Scientist: The target is a bacterial glutaredoxin, with this sequence: MPPVVIYTTAWCPYCIRAKQLLQRKGVDFQEIACDGKPELRAELARKAGSTTVPQIWIGETHVGGCDDLHALERAGKLDALLSA

The starting design is a minibinder, with this one: MEEEKREVREFIREYRRLAASPEYSPYDKEILRHRIAFLEDIVREDYESKEELIEDLEIVALGLYAAYKEGDDPALFRRLYRKFSRFLNRVKQ

Predicted complex (target, then binder):
């Protein structure tokens, strides 16, 4: 099973919603909390091309944010990616 | 669920006034703007059940509690959390 990483802030509602979907899938994801840590936001700019949260990786695949994760689920593609 | 959405619009108006105030830090205003955006999504969503609406309202409450812990003005977010929680409790019964 590929590693799942999500960059978040605690107060962000889209981060909360994204984590809830991953939790419903039974995923043991690694959360990188960016609260009060501007260096982590700079890291996102380099890795994702965006400082916005959430940002989600499944294995080597940069999924994007909350809307991108849910779009994969609606298309029936999220389970396959999680199982790869 | 139009009654609940009418109340959500009142929260949006309140949060917009707060986000426009010179009283609050840029960080706290960013927190408020994310709340506003999510609440606007709730108003636009065509929910299939009241339980789905409640799940999103719970996300709002969770975010306000986190803002109370992480924001520059904890008293602001404590007030907002308590007010929103009273609304959420009414929606839940």
């Amino acid at each position: 099973m590929p590693p799942v990483v999500i960059y978040t802030t605690a107060w962000c509602p889209y981060c909360i919603r994204a984590k809830q979907l991953l939790q419903r899938k039974g995923v043991d994801f690694q959360e990188i909390a960016c609260d009060g840590k501007p260096e982590l936001r700079a890291e996102l700019a380099r890795k994702a091309g965006s400082t916005t949260v959430p940002q989600i990786w499944i294995g080597e695949t940069h999924v994007g944010g909350c809307d991108d994760l849910h779009a994969l689920e609606r298309a029936g593609k999220l389970d396959a990616l999680l199982s790869a | 669920m139009e009654e609940e959405k009418r109340e959500v619009r009142e929260f949006i108006r309140e949060y917009r006034r707060l986000a426009a105030s010179p009283e609050y830090s840029p960080y706290d205003k960013e927190i408020l703007r994310h709340r506003i955006a999510f609440l606007e999504d709730i108003v636009r969503e065509d929910y299939e059940s009241k339980e789905e609406l409640i799940e999103d309202l719970e996300i709002v409450a969770l975010g306000l509690y986190a803002a109370y812990k992480e924001g520059d003005d904890p008293a602001l977010f404590r007030r907002l959390y308590r007010k929103f929680s009273r609304f959420l409790n009414r929606v839940k019964q």

How does it sit on the target?

Colleague: Its second and third helices meet the target around W11, an exposed loop residue, and the neighboring helix that carries P13, Y14, I16, R17 and Q20. The binder's D56 forms a salt bridge with target R17, while its E70 lies near a like charge, target D35. All structures and outcomes here are computed, with nothing measured in a lab.

Scientist: The first step is D41→F, on the binder's second helix, where the aspartate hydrogen-bonds to target Y14. What happens?

Colleague: It is predicted to be harmful. The phenylalanine rests against target R17 but cannot make the hydrogen bond, and here the new contact apparently does not repay that loss.

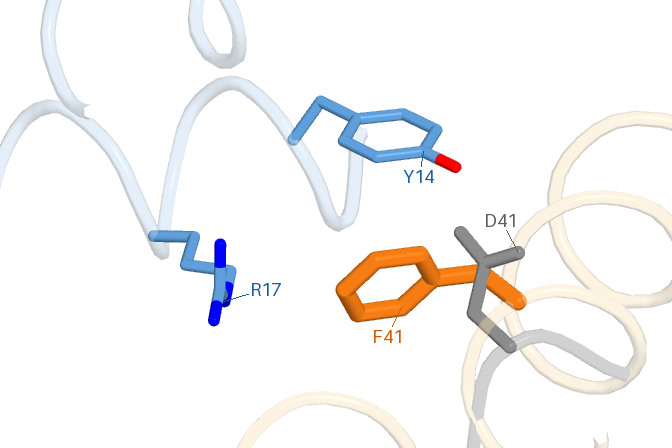
D41→F with target Y14 and R17, showing the old side chain in gray, the new one in orange and target residues in blue. In every panel, a dashed line is a polar contact in that particular model; the text follows the consensus of the predictions, so the two can differ.

Scientist: On the same helix, F38 lies against target P13, Y14 and R17. What about F38→I?

Colleague: That mutation is predicted to be very harmful, leaving no reliable placement for the binder. A short, branched side chain probably cannot span those residues as a flat ring does.

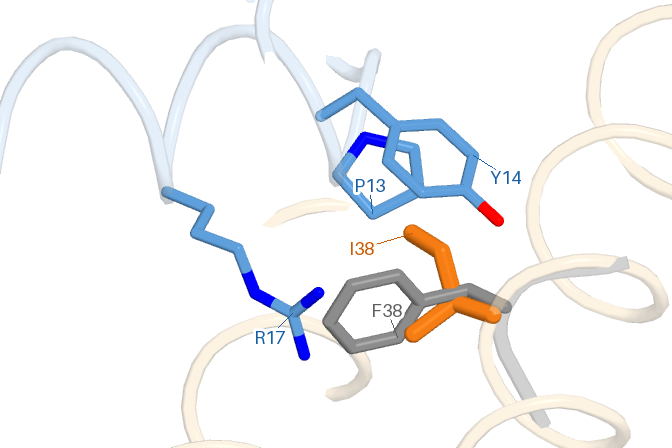
F38→I laid onto the earlier design's pose, with target P13, Y14 and R17.

Scientist: And F38→M, facing the same residues?

Colleague: Also very harmful in the prediction, and again the binding arrangement is uncertain. Methionine is hydrophobic and flexible, so hydrophobicity alone seems insufficient without an aromatic face.

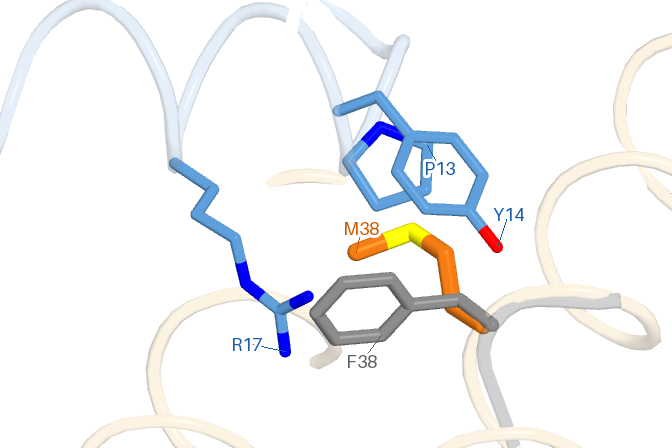
F38→M laid onto the earlier design's pose, with target P13, Y14 and R17.

Scientist: G63, on the third helix, only grazes target W11 and I16. How does G63→S fare?

Colleague: It is predicted to be helpful, and becomes the running best. The serine meets target P13, while the binder's R35 shifts its packing from P13 toward W11. A small side chain may fill space that glycine leaves empty, and may also steady the helix.

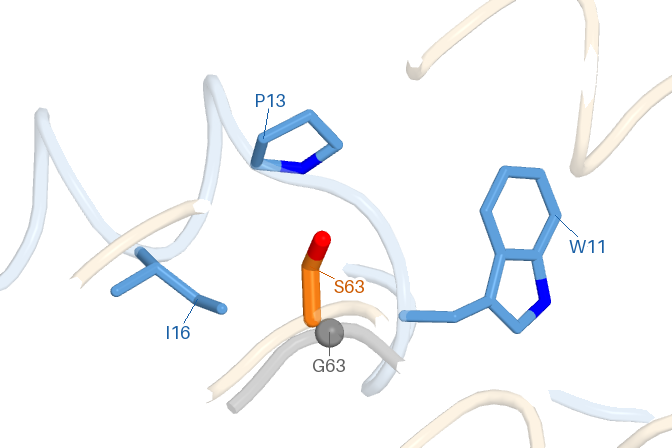
G63→S with target W11, P13 and I16.

Scientist: Back on the second helix, A37 has a backbone hydrogen bond to target Y14. What does A37→D do?

Colleague: The prediction is harmless, with no real gain, so the alanine stays. The bond persists, as one might expect when it comes from the main chain.

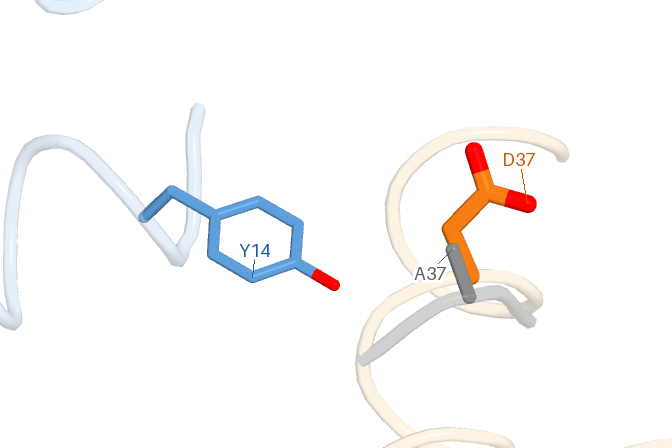
A37→D with target Y14.

Scientist: S49 sits in a binder loop and has no lasting contact with the target. What about S49→D?

Colleague: This step is predicted to be neutral and is not kept. The aspartate makes no lasting contact either, so its charge probably has little to act on.

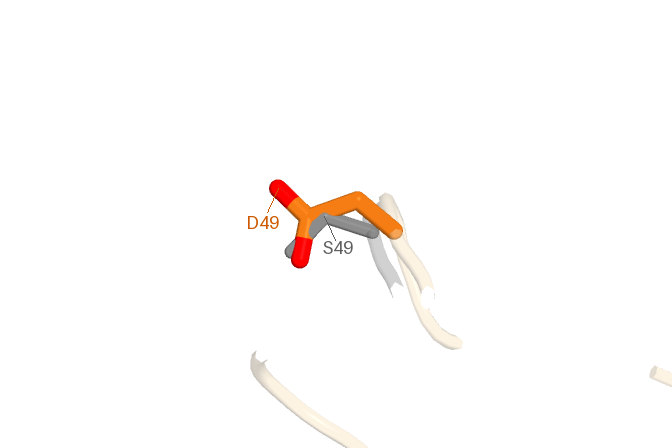
S49→D, with no target residue near enough to be drawn.

Scientist: Y27, on the second helix, both leans on target W11 and hydrogen-bonds to it. How about Y27→P?

Colleague: Harmful, according to the prediction. Proline keeps no stable contact with the target. Losing both the ring and the hydrogen bond is a likely cause, though proline could also disturb the helix.

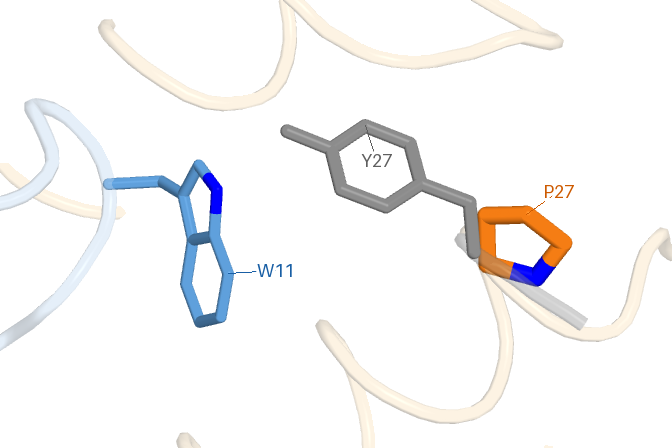
Y27→P with target W11.

Scientist: What if D41, with its hydrogen bond to target Y14, is changed by D41→V?

Colleague: The mutation is predicted to be severely harmful, and the complex no longer has a trustworthy arrangement. Valine cannot make that bond, and its branched shape suits helices poorly. Both may contribute, but the contacts alone don't explain so large a drop.

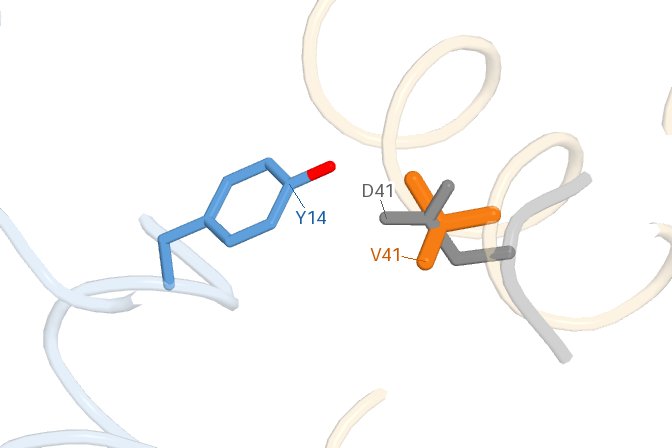
D41→V with target Y14.

Scientist: I59, on the third helix, nestles among target P13, I16, R17 and Q20. What comes of I59→H?

Colleague: It is expected to be very harmful, with no convincing fit between the proteins. Proline, isoleucine and the carbon stems of arginine and glutamine offer a largely nonpolar seat, which a polar ring probably fills badly.

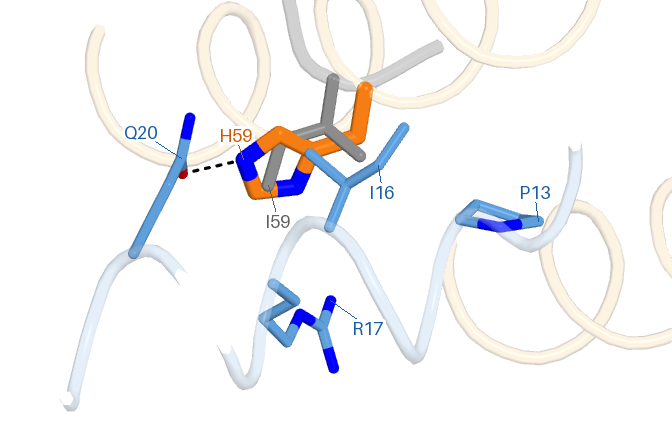
I59→H with target P13, I16, R17 and Q20.

Scientist: Take A37 again, bonded through its backbone to target Y14. What does A37→K give?

Colleague: A change predicted to be harmless, but no improvement. The lysine lies along Y14 and hydrogen-bonds to it, yet that extra contact seems to be worth little.

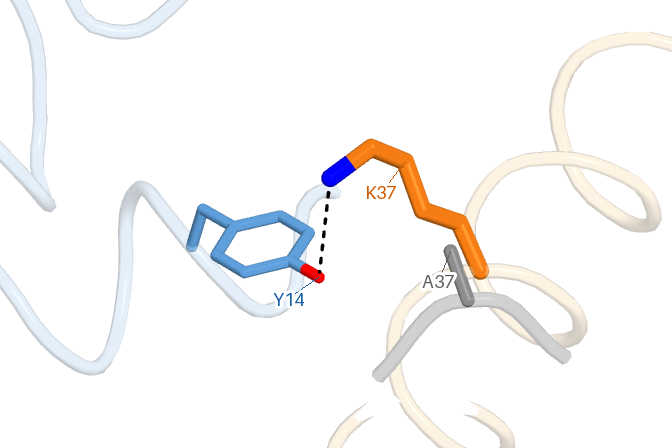
A37→K with target Y14.

Scientist: And the opposite charge at that same spot beside Y14, A37→E?

Colleague: Neutral too, by the prediction, so the running best keeps alanine. Glutamate retains the backbone bond and adds contact with Y14. Charge appears to matter little here.

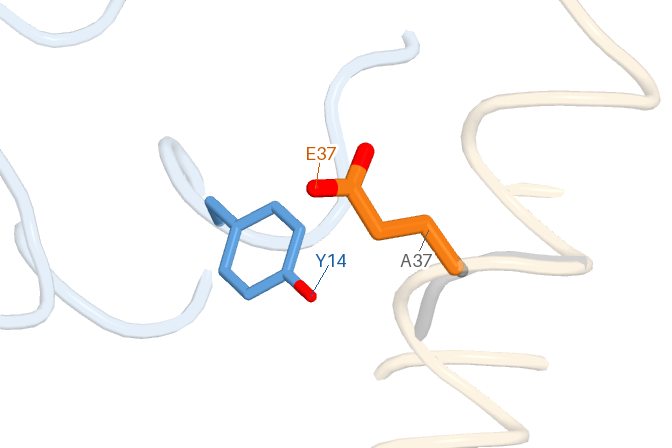
A37→E with target Y14.

Scientist: H34, on the second helix, rests against target W11. How does H34→S turn out?

Colleague: This one is predicted to be helpful, and joins S63 in the running best. Serine still touches W11, so the contacts don't explain the gain. Perhaps a smaller side chain lets the tryptophan settle more comfortably.

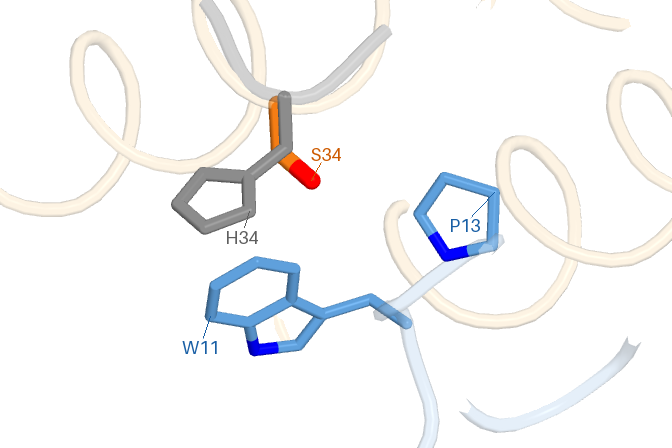
H34→S with target W11 and P13.

Scientist: Next door, the binder's R35 lies against target W11 and hydrogen-bonds to its backbone. What about R35→L?

Colleague: It is predicted to be very helpful and is carried forward. The leucine itself only brushes target P13. Elsewhere, though, the binder's S63 gains a hydrogen bond to the backbone of W11, and F38 gains a backbone hydrogen bond to target Y14. Removing the long, charged arginine may let both helices seat better, with serine taking over as the partner for W11's backbone. The benefit of a mutation can lie in what its neighbors become able to do.

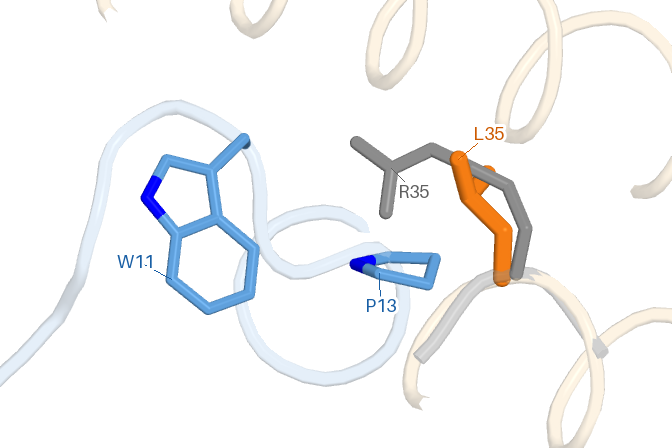
R35→L with target W11 and P13.

Scientist: F38 now has that backbone bond as well as its contacts with target P13, Y14 and R17. What does F38→W do?

Colleague: The larger ring is predicted to be harmless, without being an advance, so phenylalanine stays. Tryptophan preserves all those contacts, although the salt bridge from binder D56 to R17 is lost. This fits a preference for an aromatic ring, with the caveat that isoleucine and methionine were tried in the starting design.

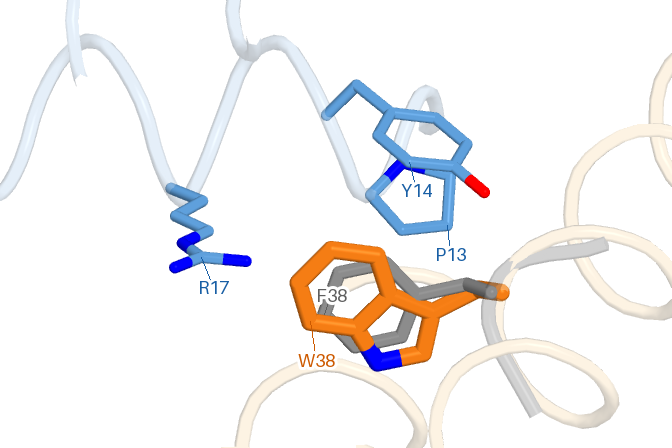
F38→W with target P13, Y14 and R17.

Scientist: L62, on the third helix, sits against target I16. How about L62→D?

Colleague: The predicted effect is neutral, and the leucine remains. Aspartate hardly reaches I16, which suggests that this hydrophobic contact is peripheral, unlike the seat around the binder's I59.

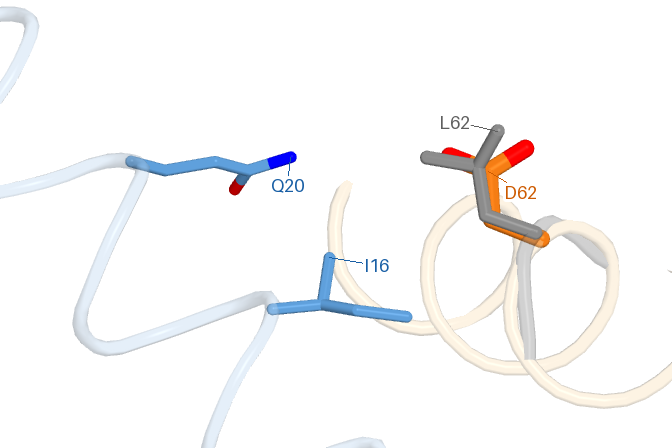
L62→D with target I16 and Q20.

Scientist: The binder's S34 touches target W11. What happens with S34→N?

Colleague: It comes out harmless in the prediction, with nothing gained, so serine is retained. Asparagine also touches W11. Either compact polar residue seems to fit where the bulkier histidine did less well.

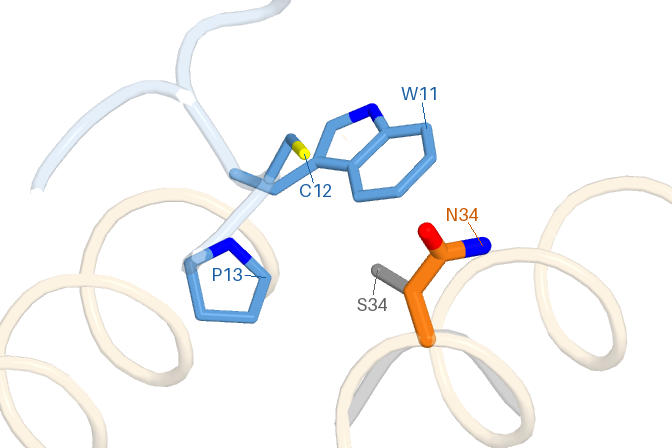
S34→N with target W11, C12 and P13.

Scientist: A67, on the third helix, is at the very edge of contact with target W11. And A67→S?

Colleague: That is predicted to be inconsequential and is not adopted. Serine skims W11 just as lightly, and its hydroxyl seems to find no useful partner.

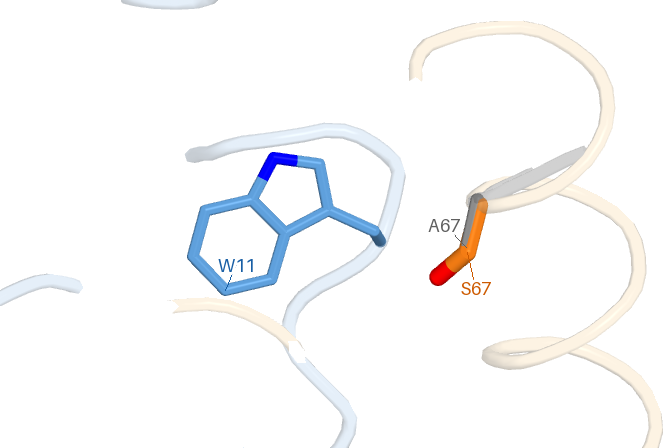
A67→S with target W11.

Scientist: What about A37→Y, where the alanine's backbone bonds to target Y14?

Colleague: Predicted to be harmless, and the running best is unchanged. The backbone bond survives, and the ring adds no contact. With acidic, basic and aromatic replacements all tolerated, the main chain is probably what counts here.

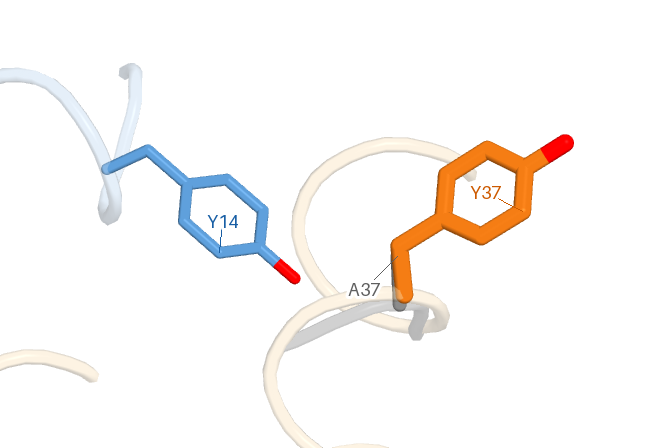
A37→Y with target Y14.

Scientist: In the running best, D41 still hydrogen-bonds to target Y14. How does D41→F fare in this setting?

Colleague: This time it is predicted to be neutral, and aspartate stays. The phenylalanine lies against both Y14 and R17 of the target, and binder D56 gains packing with R17, while A37 and F38 lose their backbone bonds to Y14. The added packing may offset the lost bonds. The same mutation was predicted to be harmful in the starting design, so its effect seems to depend on the rest of the interface.

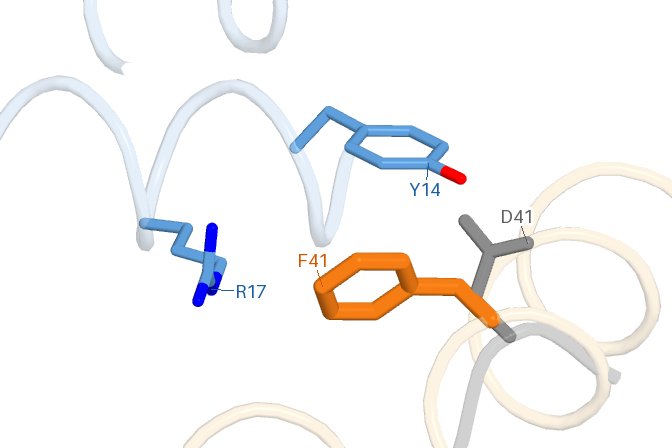
D41→F with target Y14 and R17.

Scientist: Which design comes out best overall?

Colleague: The one carrying G63→S, H34→S and R35→L: MEEEKREVREFIREYRRLAASPEYSPYDKEILRSLIAFLEDIVREDYESKEELIEDLEIVALSLYAAYKEGDDPALFRRLYRKFSRFLNRVKQ

Its predicted binding is far better than the start's, and its modelled interface is confident. It also shows a salt bridge from binder E30 to target R41, which cannot be credited to any one step.

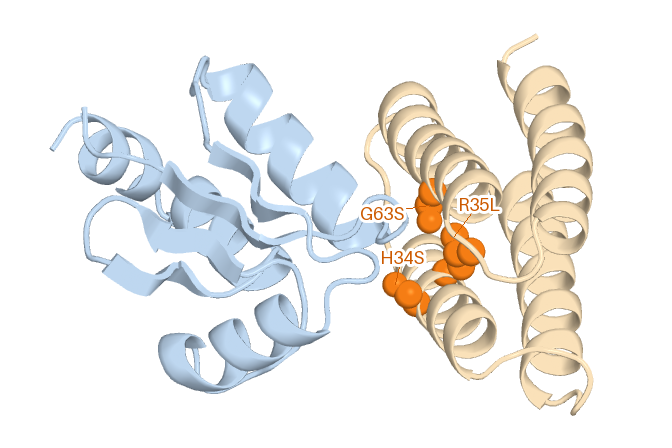
The whole final complex, with the target in pale blue, the binder in pale orange and the side chains that differ from the start as orange spheres.

Scientist: So what does this target want from a binder?

Colleague: The predictions favor a snug surround for target W11 and close coverage of the helix beside it. On the binder, position 38 calls for an aromatic ring, phenylalanine or tryptophan, across target P13, Y14 and R17. Position 59 does well with a nonpolar isoleucine against target P13, I16, R17 and Q20, and position 27 with a tyrosine that both touches and hydrogen-bonds to W11.

Near W11, the favored binder residues are serine or asparagine at 34, leucine rather than arginine at 35, and serine at 63, which can bond to the tryptophan's backbone. Aspartate at 41, bonding to target Y14, is the safest choice there, since phenylalanine matches it only in the improved design. Binder positions 37, 49, 62 and 67 tolerate the replacements tried. E30, I31, D56 and A66 also contact the target, and E70 still lies near target D35, but none of these was varied.

The predictions argue against isoleucine or methionine at binder position 38, histidine at 59, valine at 41 and proline at 27. They also disfavor bulky polar side chains at 34 and 35, even when those make plausible contacts of their own.